# Minibinder variants against an AbiEii/AbiGii family nucleotidyl transferase

A loop tyrosine stood out among the many charged residues of the binding site on the target, a nucleotidyl transferase of the AbiEii/AbiGii toxin family from Xanthomonadaceae. All structures and binding outcomes below were computational estimates, and none was measured.

Target sequence: MFSRPHHQRIETLLQGLDASFLADCGCYFAGGTAIALQLGEFRRSDDIDFVCASVEGYRRLREAVFAKGFEALAKRALPLLRPIRADQYGVRCVLGDAQAPVKFEIVREARIALTPGKERIGGVLLLSREDLFAEKLLANTDRGLDRSTLHRDLIDLLVMQMHWGPIPDAAWRKAREAYGESVDKALGQVSELLRQPARLRECLEAMDCDAGTRAALEAQLLGSH

Starting binder sequence: ENFEYAKRRLENLWRRYRFYLGPHQEELRRLVNAVENLDQIDRLYERILRLKDEEDRKWVRGE

Predicted structure:
């Protein structure tokens, strides 16, 4: 049971998905919302993201979407604001309504091997913790320097470590096998940007980060001096 | 920076956001495939990130 209205809407939407079908296709709940919901809603997150670990599972999912549209992914009618689009790399639509749109996507993850977690939110199976770390390392490398992201991929990585411990060795290995030393370079570059107090505070405020998590991040990034 | 890793990141970025690129999807695919140096990669990277935000907002609003 979540306290933020946006996250309550996300949970209601997740409960309407066909969790068994998604899991059978190798699709696991991931991304910033999966992280925020597991870590006490420390920040606002508005999207539903799944990653698909299976070539064969993705093919089954895509065929089902071709035949039935979004209904293939749902066990009951859900508000669909924009129709589902699908190709060989993923599916995308918008759920909800014009006042509270929720971007929905499933991405075929081809860069690294993925495993499911043991936990569920809204009935859907989460990606493993190890691979949530790996995906965030890759995401920070992809887009961490882009100001429009609010540098949330690195912020998420820091908060994940506060709750779950150091980034696992296997997550580092997966990310570096995909992107080499660019992983480490991007982490360093984004870290330097977030050590600027005005930038850090602006980003945390814009993502509606809770006061306790803000204080912890400020202590870690700014308190070294 | 290693060109092969940078090009792989750019290709993955296009793949990740292609549905959000609106009318620019195919043009950007061709440009991504044709990059020859890091400057071209950086410019296309920024263009894809900018366009995906602009076109995604249009799509969500139905414009």
């Amino acid at each position: 049971m979540f306290s933020r209205p946006h996250h309550q809407r996300i949970e209601t939407l997740l409960q309407g998905l066909d969790a068994s079908f998604l899991a059978d296709c190798g699709c696991y709940f991931a991304g910033g919302t999966a992280i925020a919901l597991q870590l006490g809603e420390f920040r606002r997150s508005d999207d539903i993201d799944f990653v698909c670990a299976s070539v064969e599972g993705y093919r089954r999912l895509r065929e089902a979407v071709f035949a039935k549209g979004f209904e293939a992914l749902a066990k009951r009618a859900l508000p669909l604001l924009r129709p589902i689009r699908a190709d060989q790399y993923g599916v995308r639509c918008v759920l909800g309504d014009a006042q509270a749109p929720v971007k929905f996507e499933i991405v075929r993850e081809a860069r690294i091997a993925l495993t499911p977690g043991k936990e569920r939110i809204g009935g859907v199976l989460l990606l493993s913790r190890e691979d949530l770390f790996a995906e965030k390392l890759l995401a920070n490398t992809d887009r961490g320097l882009d100001r429009s992201t609010l540098h949330r991929d690195l912020i998420d990585l820091l908060v994940m470590q506060m709750h779950w411990g150091p980034i696992p060795d296997a997550a580092w290995r997966k990310a570096r096998e995909a992107y080499g030393e660019s992983v480490d370079k991007a982490l360093g570059q984004v870290s330097e940007l977030l050590r600027q107090p005005a930038r850090l505070r602006e980003c945390l405020e814009a993502m509606d980060c809770d006061a306790g998590t803000r204080a912890a991040l400020e202590a870690q990034l700014l308190g070294s001096h | 920076e290693n060109f092969e890793y940078a090009k792989r990141r750019l290709e993955n970025l296009w793949r990740r956001y292609r549905f959000y690129l609106g009318p620019h999807q195919e043009e950007l695919r061709r440009l991504v495939n044709a990059v020859e140096n890091l400057d071209q990669i950086d410019r296309l990277y920024e263009r894809i990130l900018r366009l995906k935000d602009e076109e995604d907002r249009k799509w969500v609003r139905g414009e």

The 63-residue minibinder met the target with two helices. Helix 1 ran from target Ala178 and Tyr179 to the loop tyrosine, Tyr89, while helix 3 stretched from target Asp142 to Arg82. Each step modified the current lead, initially the starting design, and was compared with it.

## Step 1: R61Y

R61Y, at the end of helix 3, left predicted binding unchanged. The backbone of Arg61 had hydrogen-bonded to target Arg82, whereas the tyrosine rested against target Pro101. Binder Trp14 also gained contact with target Tyr89. The exchange appeared roughly even and was not kept.

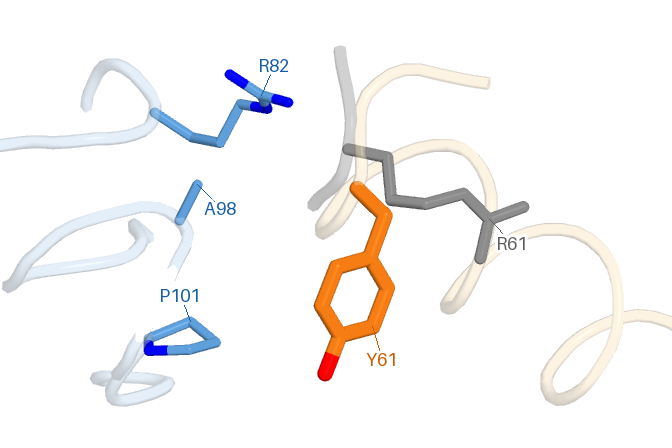
R61Y near target Arg82 and Pro101, with the old side chain in gray, the new one in orange and target residues in blue. These views use one predicted model apiece and draw its polar contacts as dashes; a bond that most other predictions lack is treated as absent in the text.

## Step 2: E1D and R61M

Combining E1D with R61M made no appreciable difference to predicted affinity. At the binder's N-terminus, Glu1 had only grazed target Ser182 and Lys185, and the shorter aspartate held no stable contact. Met61 preserved the backbone hydrogen bond to target Arg82, so little changed at either end.

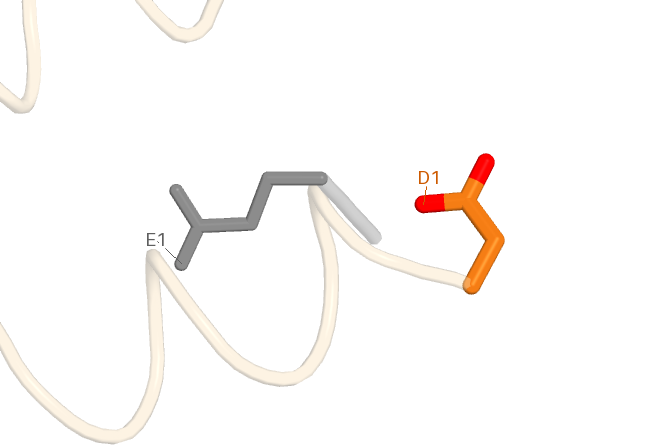
E1D, with the old binder superimposed on the new pose and no target residue near enough to draw.

## Step 3: R16K and G62E

With R16K in helix 1 and G62E in the tail, predicted binding was unchanged. Lys16 retained the arginine's salt bridge to target Glu105 but lay near the similarly charged target Arg143. Glu62 gave up the glycine's marginal contact with target Arg82, to which binder Trp59 and Val60 also lost their backbone hydrogen bonds.

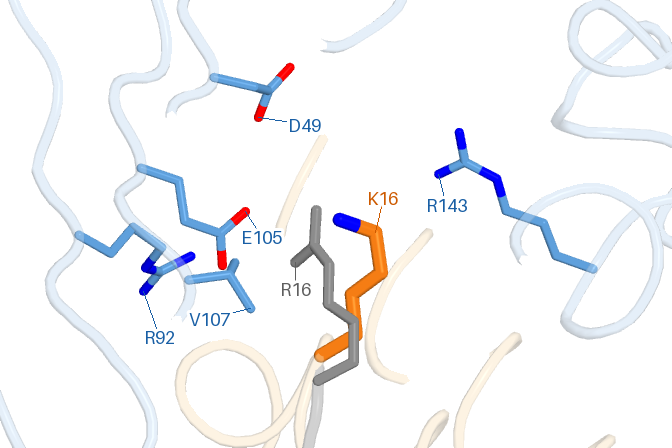
R16K among target Arg92, Glu105, Val107 and Arg143.

## Step 4: R61Q

R61Q was predicted neither to improve nor to impair binding. Glutamine made the same backbone hydrogen bond to target Arg82 as arginine had, suggesting that the binder did not need a positive charge here.

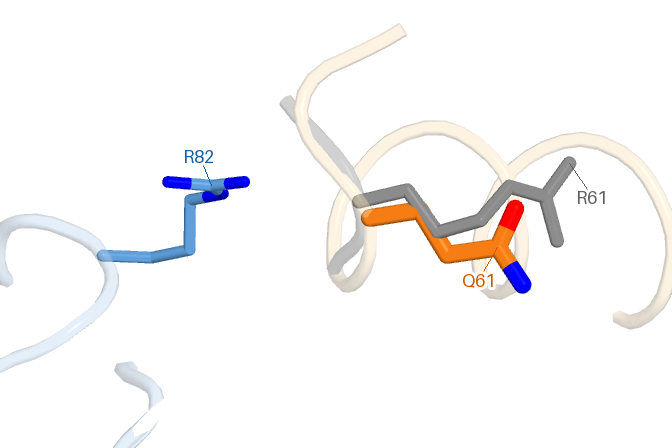
R61Q beside target Arg82.

## Step 5: R16K and G62Q

Pairing R16K with G62Q left predicted affinity about level. Lys16 again approached target Arg143, this time without the salt bridge to Glu105, and Gln62 found no lasting partner. Target Arg82 lost its hydrogen bonds to binder Trp59 and Val60 but gained a possibly compensating salt bridge with binder Glu55. The starting design remained the current lead.

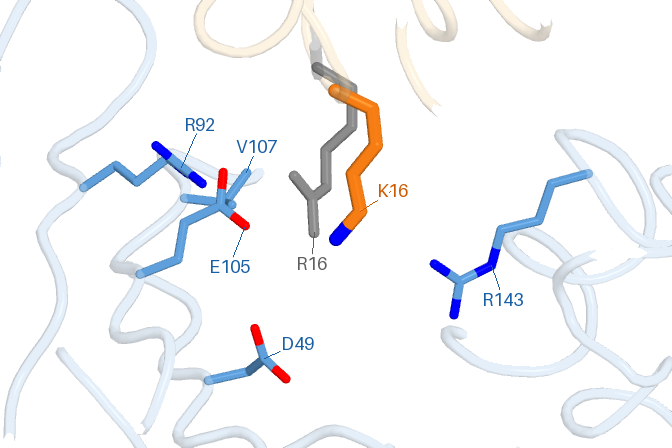
R16K with target Glu105, Val107 and Arg143 nearby.

## Step 6: D53N

D53N, in helix 3, improved predicted binding. Asp53 had hydrogen-bonded to target Ser148 while sitting close to another negative charge, target Asp146. Asparagine, similar in size but neutral and able to donate hydrogen bonds, bonded to both. The gain probably came from replacing a repulsion with a favorable polar contact, and this variant became the current lead.

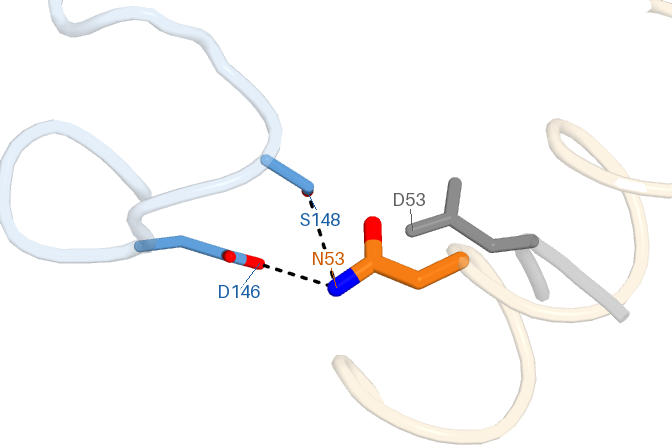
D53N alongside target Asp146 and Ser148.

## Step 7: R18Y

Predicted affinity was much higher after R18Y in helix 1. Arg18 had lain against target Asp87 and Tyr89, forming a salt bridge with the aspartate. Tyrosine kept both packing contacts without the bridge, so an aromatic ring may have fitted this surface better than a flexible, charged chain.

Elsewhere, binder Arg16 traded its salt bridge with target Glu105 for a backbone hydrogen bond to target Arg92, and binder Tyr17 lost its bond to target Arg143. The contacts alone did not explain the size of the gain. R18Y joined D53N in the current lead.

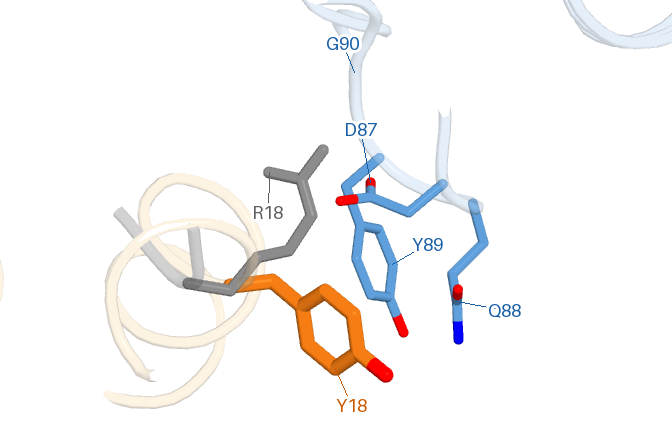
R18Y next to target Asp87 and Tyr89.

## Step 8: E1L and N12K

Together, E1L and N12K were predicted to impair binding severely. In the current lead, Glu1 hydrogen-bonded to target Ser182, a contact that leucine did not replace. In helix 1, Lys12 kept the asparagine's packing against target Arg111 and Tyr179 and added a hydrogen bond to the backbone of target Ala178.

However, binder Arg8 lost its bonds to the target backbone at Glu177 and Ala178, and binder Tyr5 lost contact with Ala178. Lysine may have displaced Arg8, although the two mutations were not separated. Both were discarded.

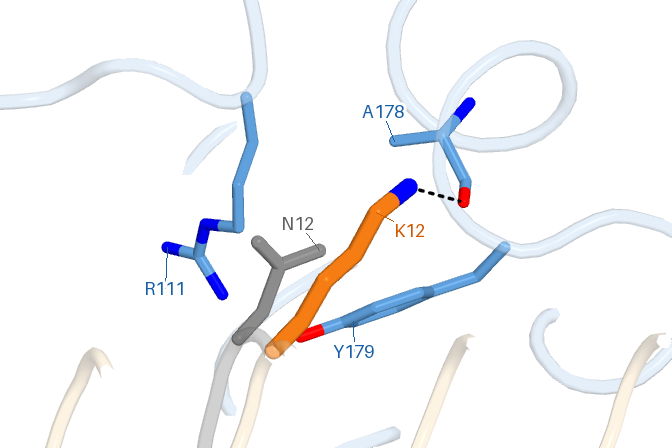
N12K near target Arg111, Ala178 and Tyr179.

## Step 9: N12R and R15K

N12R with R15K reduced predicted binding. Lys15 lay against target Tyr89 as the arginine had. Arg12 gave up packing with target Tyr179 and bonded to the backbone of Ala178, while binder Arg8 again lost its hold on that stretch. The recurrence suggested that a long, positive side chain at position 12 competed with Arg8 for the same carbonyl groups. Neither mutation was retained.

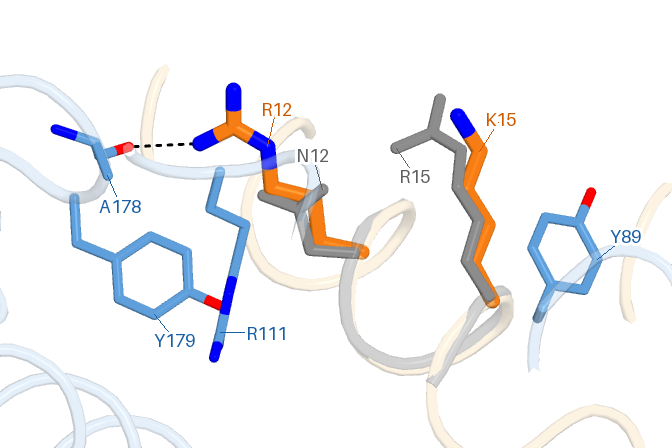
N12R and R15K with target Tyr89, Arg111, Ala178 and Tyr179.

## Step 10: Y5T

Predicted binding was unchanged by Y5T, early in helix 1. The tyrosine had covered target Ala178, Tyr179 and Gly180, whereas the smaller threonine reached only Tyr179. Binder Arg8 lost its bond to target Glu177 but kept the one to Ala178, which may have been sufficient.

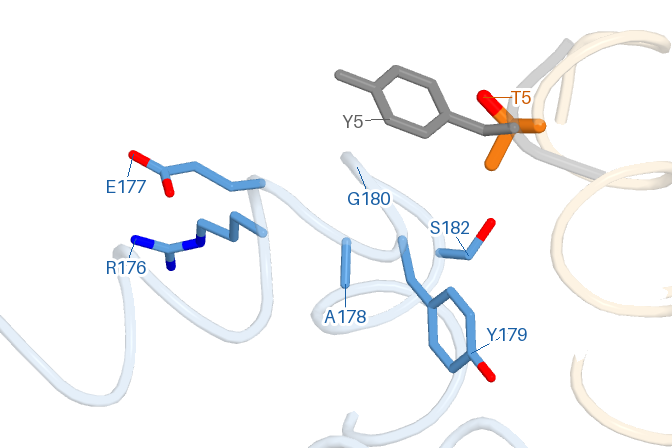
Y5T beside the target segment from Arg176 to Gly180.

## Step 11: R16Y

R16Y gave a predicted affinity similar to that of the current lead. Tyrosine kept the backbone hydrogen bond to target Arg92 and removed a positive charge near target Arg111. It also packed against target Val107 and Arg111 and hydrogen-bonded to Glu109 and Arg111. Why these additions brought no gain was unclear, and Arg16 stayed.

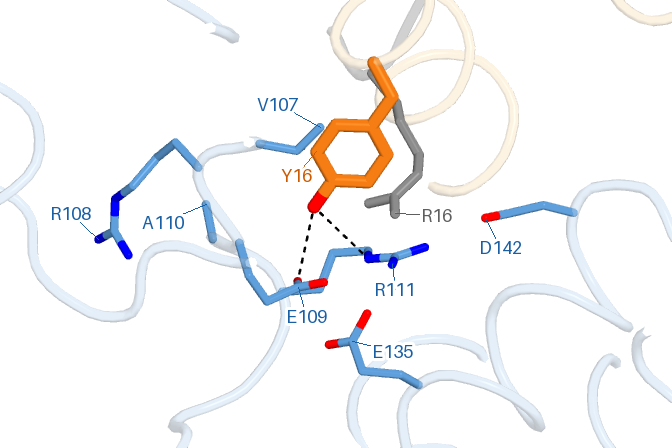
R16Y among target Val107, Glu109, Arg111 and Glu135.

## Step 12: R15M

R15M had no clear effect on predicted binding. Methionine leaned on target Tyr89 just as arginine had, implying that this helix 1 contact relied on the hydrocarbon part of the side chain more than on its charge.

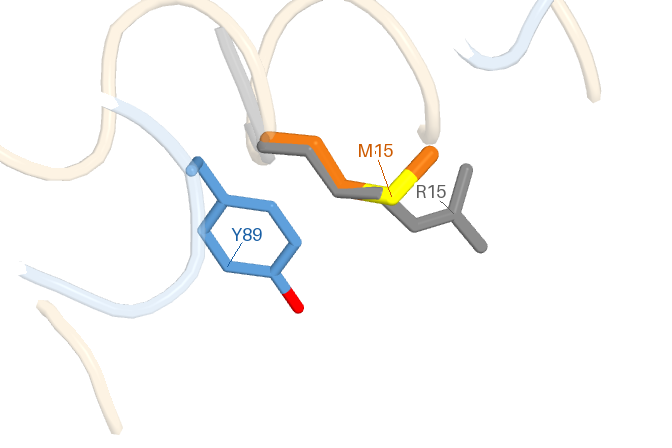
R15M next to target Tyr89.

## Step 13: F19W

After F19W in helix 1, predicted affinity stayed about the same. Both aromatic side chains lay against target Arg85 and Arg92, while binder Trp59 shifted its contact from the former to the latter. The larger ring apparently added little, and Phe19 was retained.

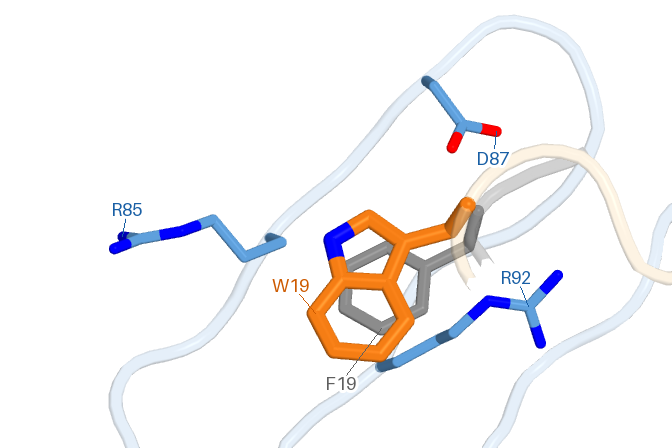
F19W with target Arg85, Asp87 and Arg92.

## Step 14: Y45T and R61Y

Y45T and R61Y, both in helix 3, were together predicted to improve binding. Tyr45 had packed against target Asp142 and hydrogen-bonded to its backbone, whereas threonine scarcely reached it. Arg61, by then only brushing target Arg82, gave way to a tyrosine resting on target Pro101. Binder Leu49 also gained contact with target Arg143, and binder Glu1 formed a salt bridge with target Lys185.

R61Y alone had been neutral in step 1, but in a different background, so neither mutation could be credited separately. Both entered the current lead.

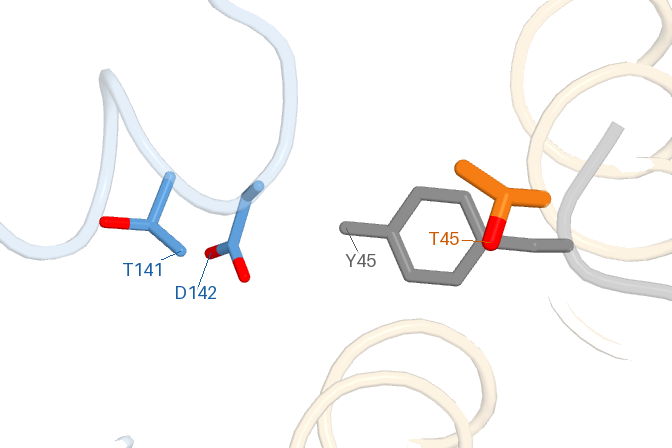
Y45T near target Thr141 and Asp142.

## Step 15: R15K

R15K on its own left predicted binding unchanged. Lysine maintained the arginine's packing against target Tyr89, supporting the inference that N12R had caused the loss in step 9.

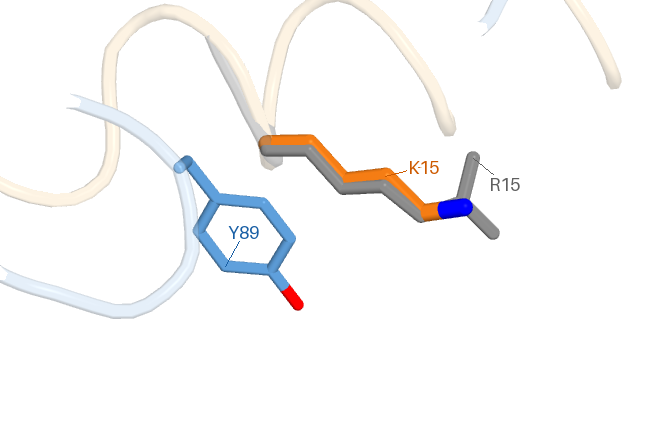
R15K beside target Tyr89.

## Step 16: N53R

Predicted affinity held steady with N53R. Arginine replaced the asparagine's hydrogen bonds to target Asp146 and Ser148 with a salt bridge to Asp146. Both residues avoided the like-charge pairing of the original aspartate, which may have mattered more than the type of bond. Asn53 was kept.

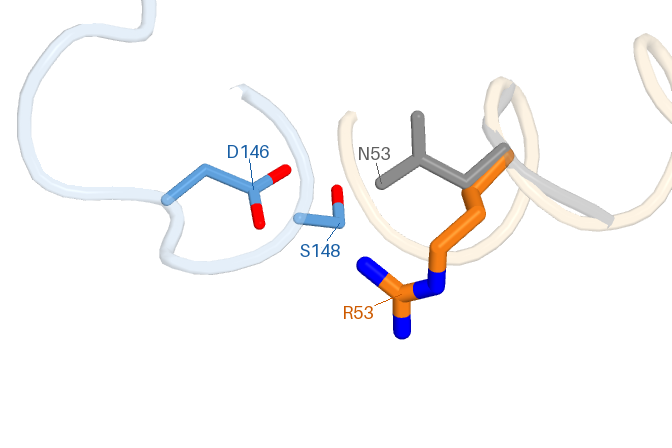
N53R alongside target Asp146 and Ser148.

## The final design and the target's preferences

The best design came from step 14 and carried R18Y, Y45T, D53N and R61Y. Its predicted affinity was much higher than that of the start, and its interface was modelled with confidence.

Final binder sequence: ENFEYAKRRLENLWRRYYFYLGPHQEELRRLVNAVENLDQIDRLTERILRLKNEEDRKWVYGE

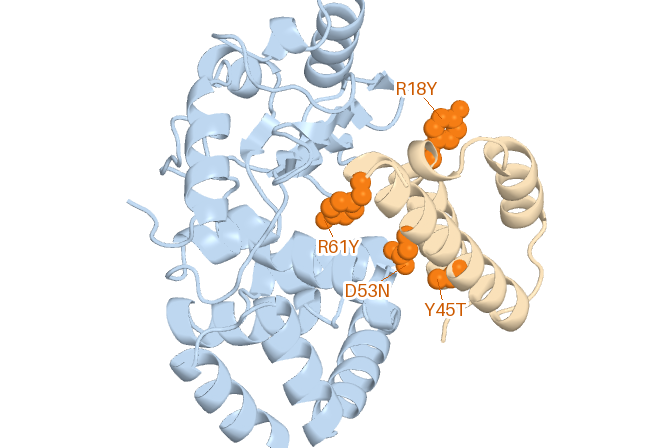
The final complex, with the target in pale blue, the binder in pale orange and side chains that differ from the start as orange spheres.

On helix 1, the predictions favored tyrosine at binder position 18, against target Asp87 and Tyr89. Position 19 accepted either phenylalanine or tryptophan against target Arg85 and Arg92, and position 15 accepted long side chains, charged or not, against target Tyr89. Positions 5 and 16 tolerated the replacements tried.

On helix 3, they favored a neutral hydrogen-bond donor or a positive residue at position 53, facing target Asp146, and the combination of Thr45 with Tyr61. Binder Asp56 paired with target Lys103, and binder Trp59 lay against target Arg82, Cys93 and Val94, although neither position was varied.

The predictions argued against an acidic residue beside target Asp146 and, on the evidence of paired mutations, against lysine or arginine at binder position 12. They favored the compact Asn12, which left binder Arg8 free to hydrogen-bond to the target backbone at Glu177 and Ala178.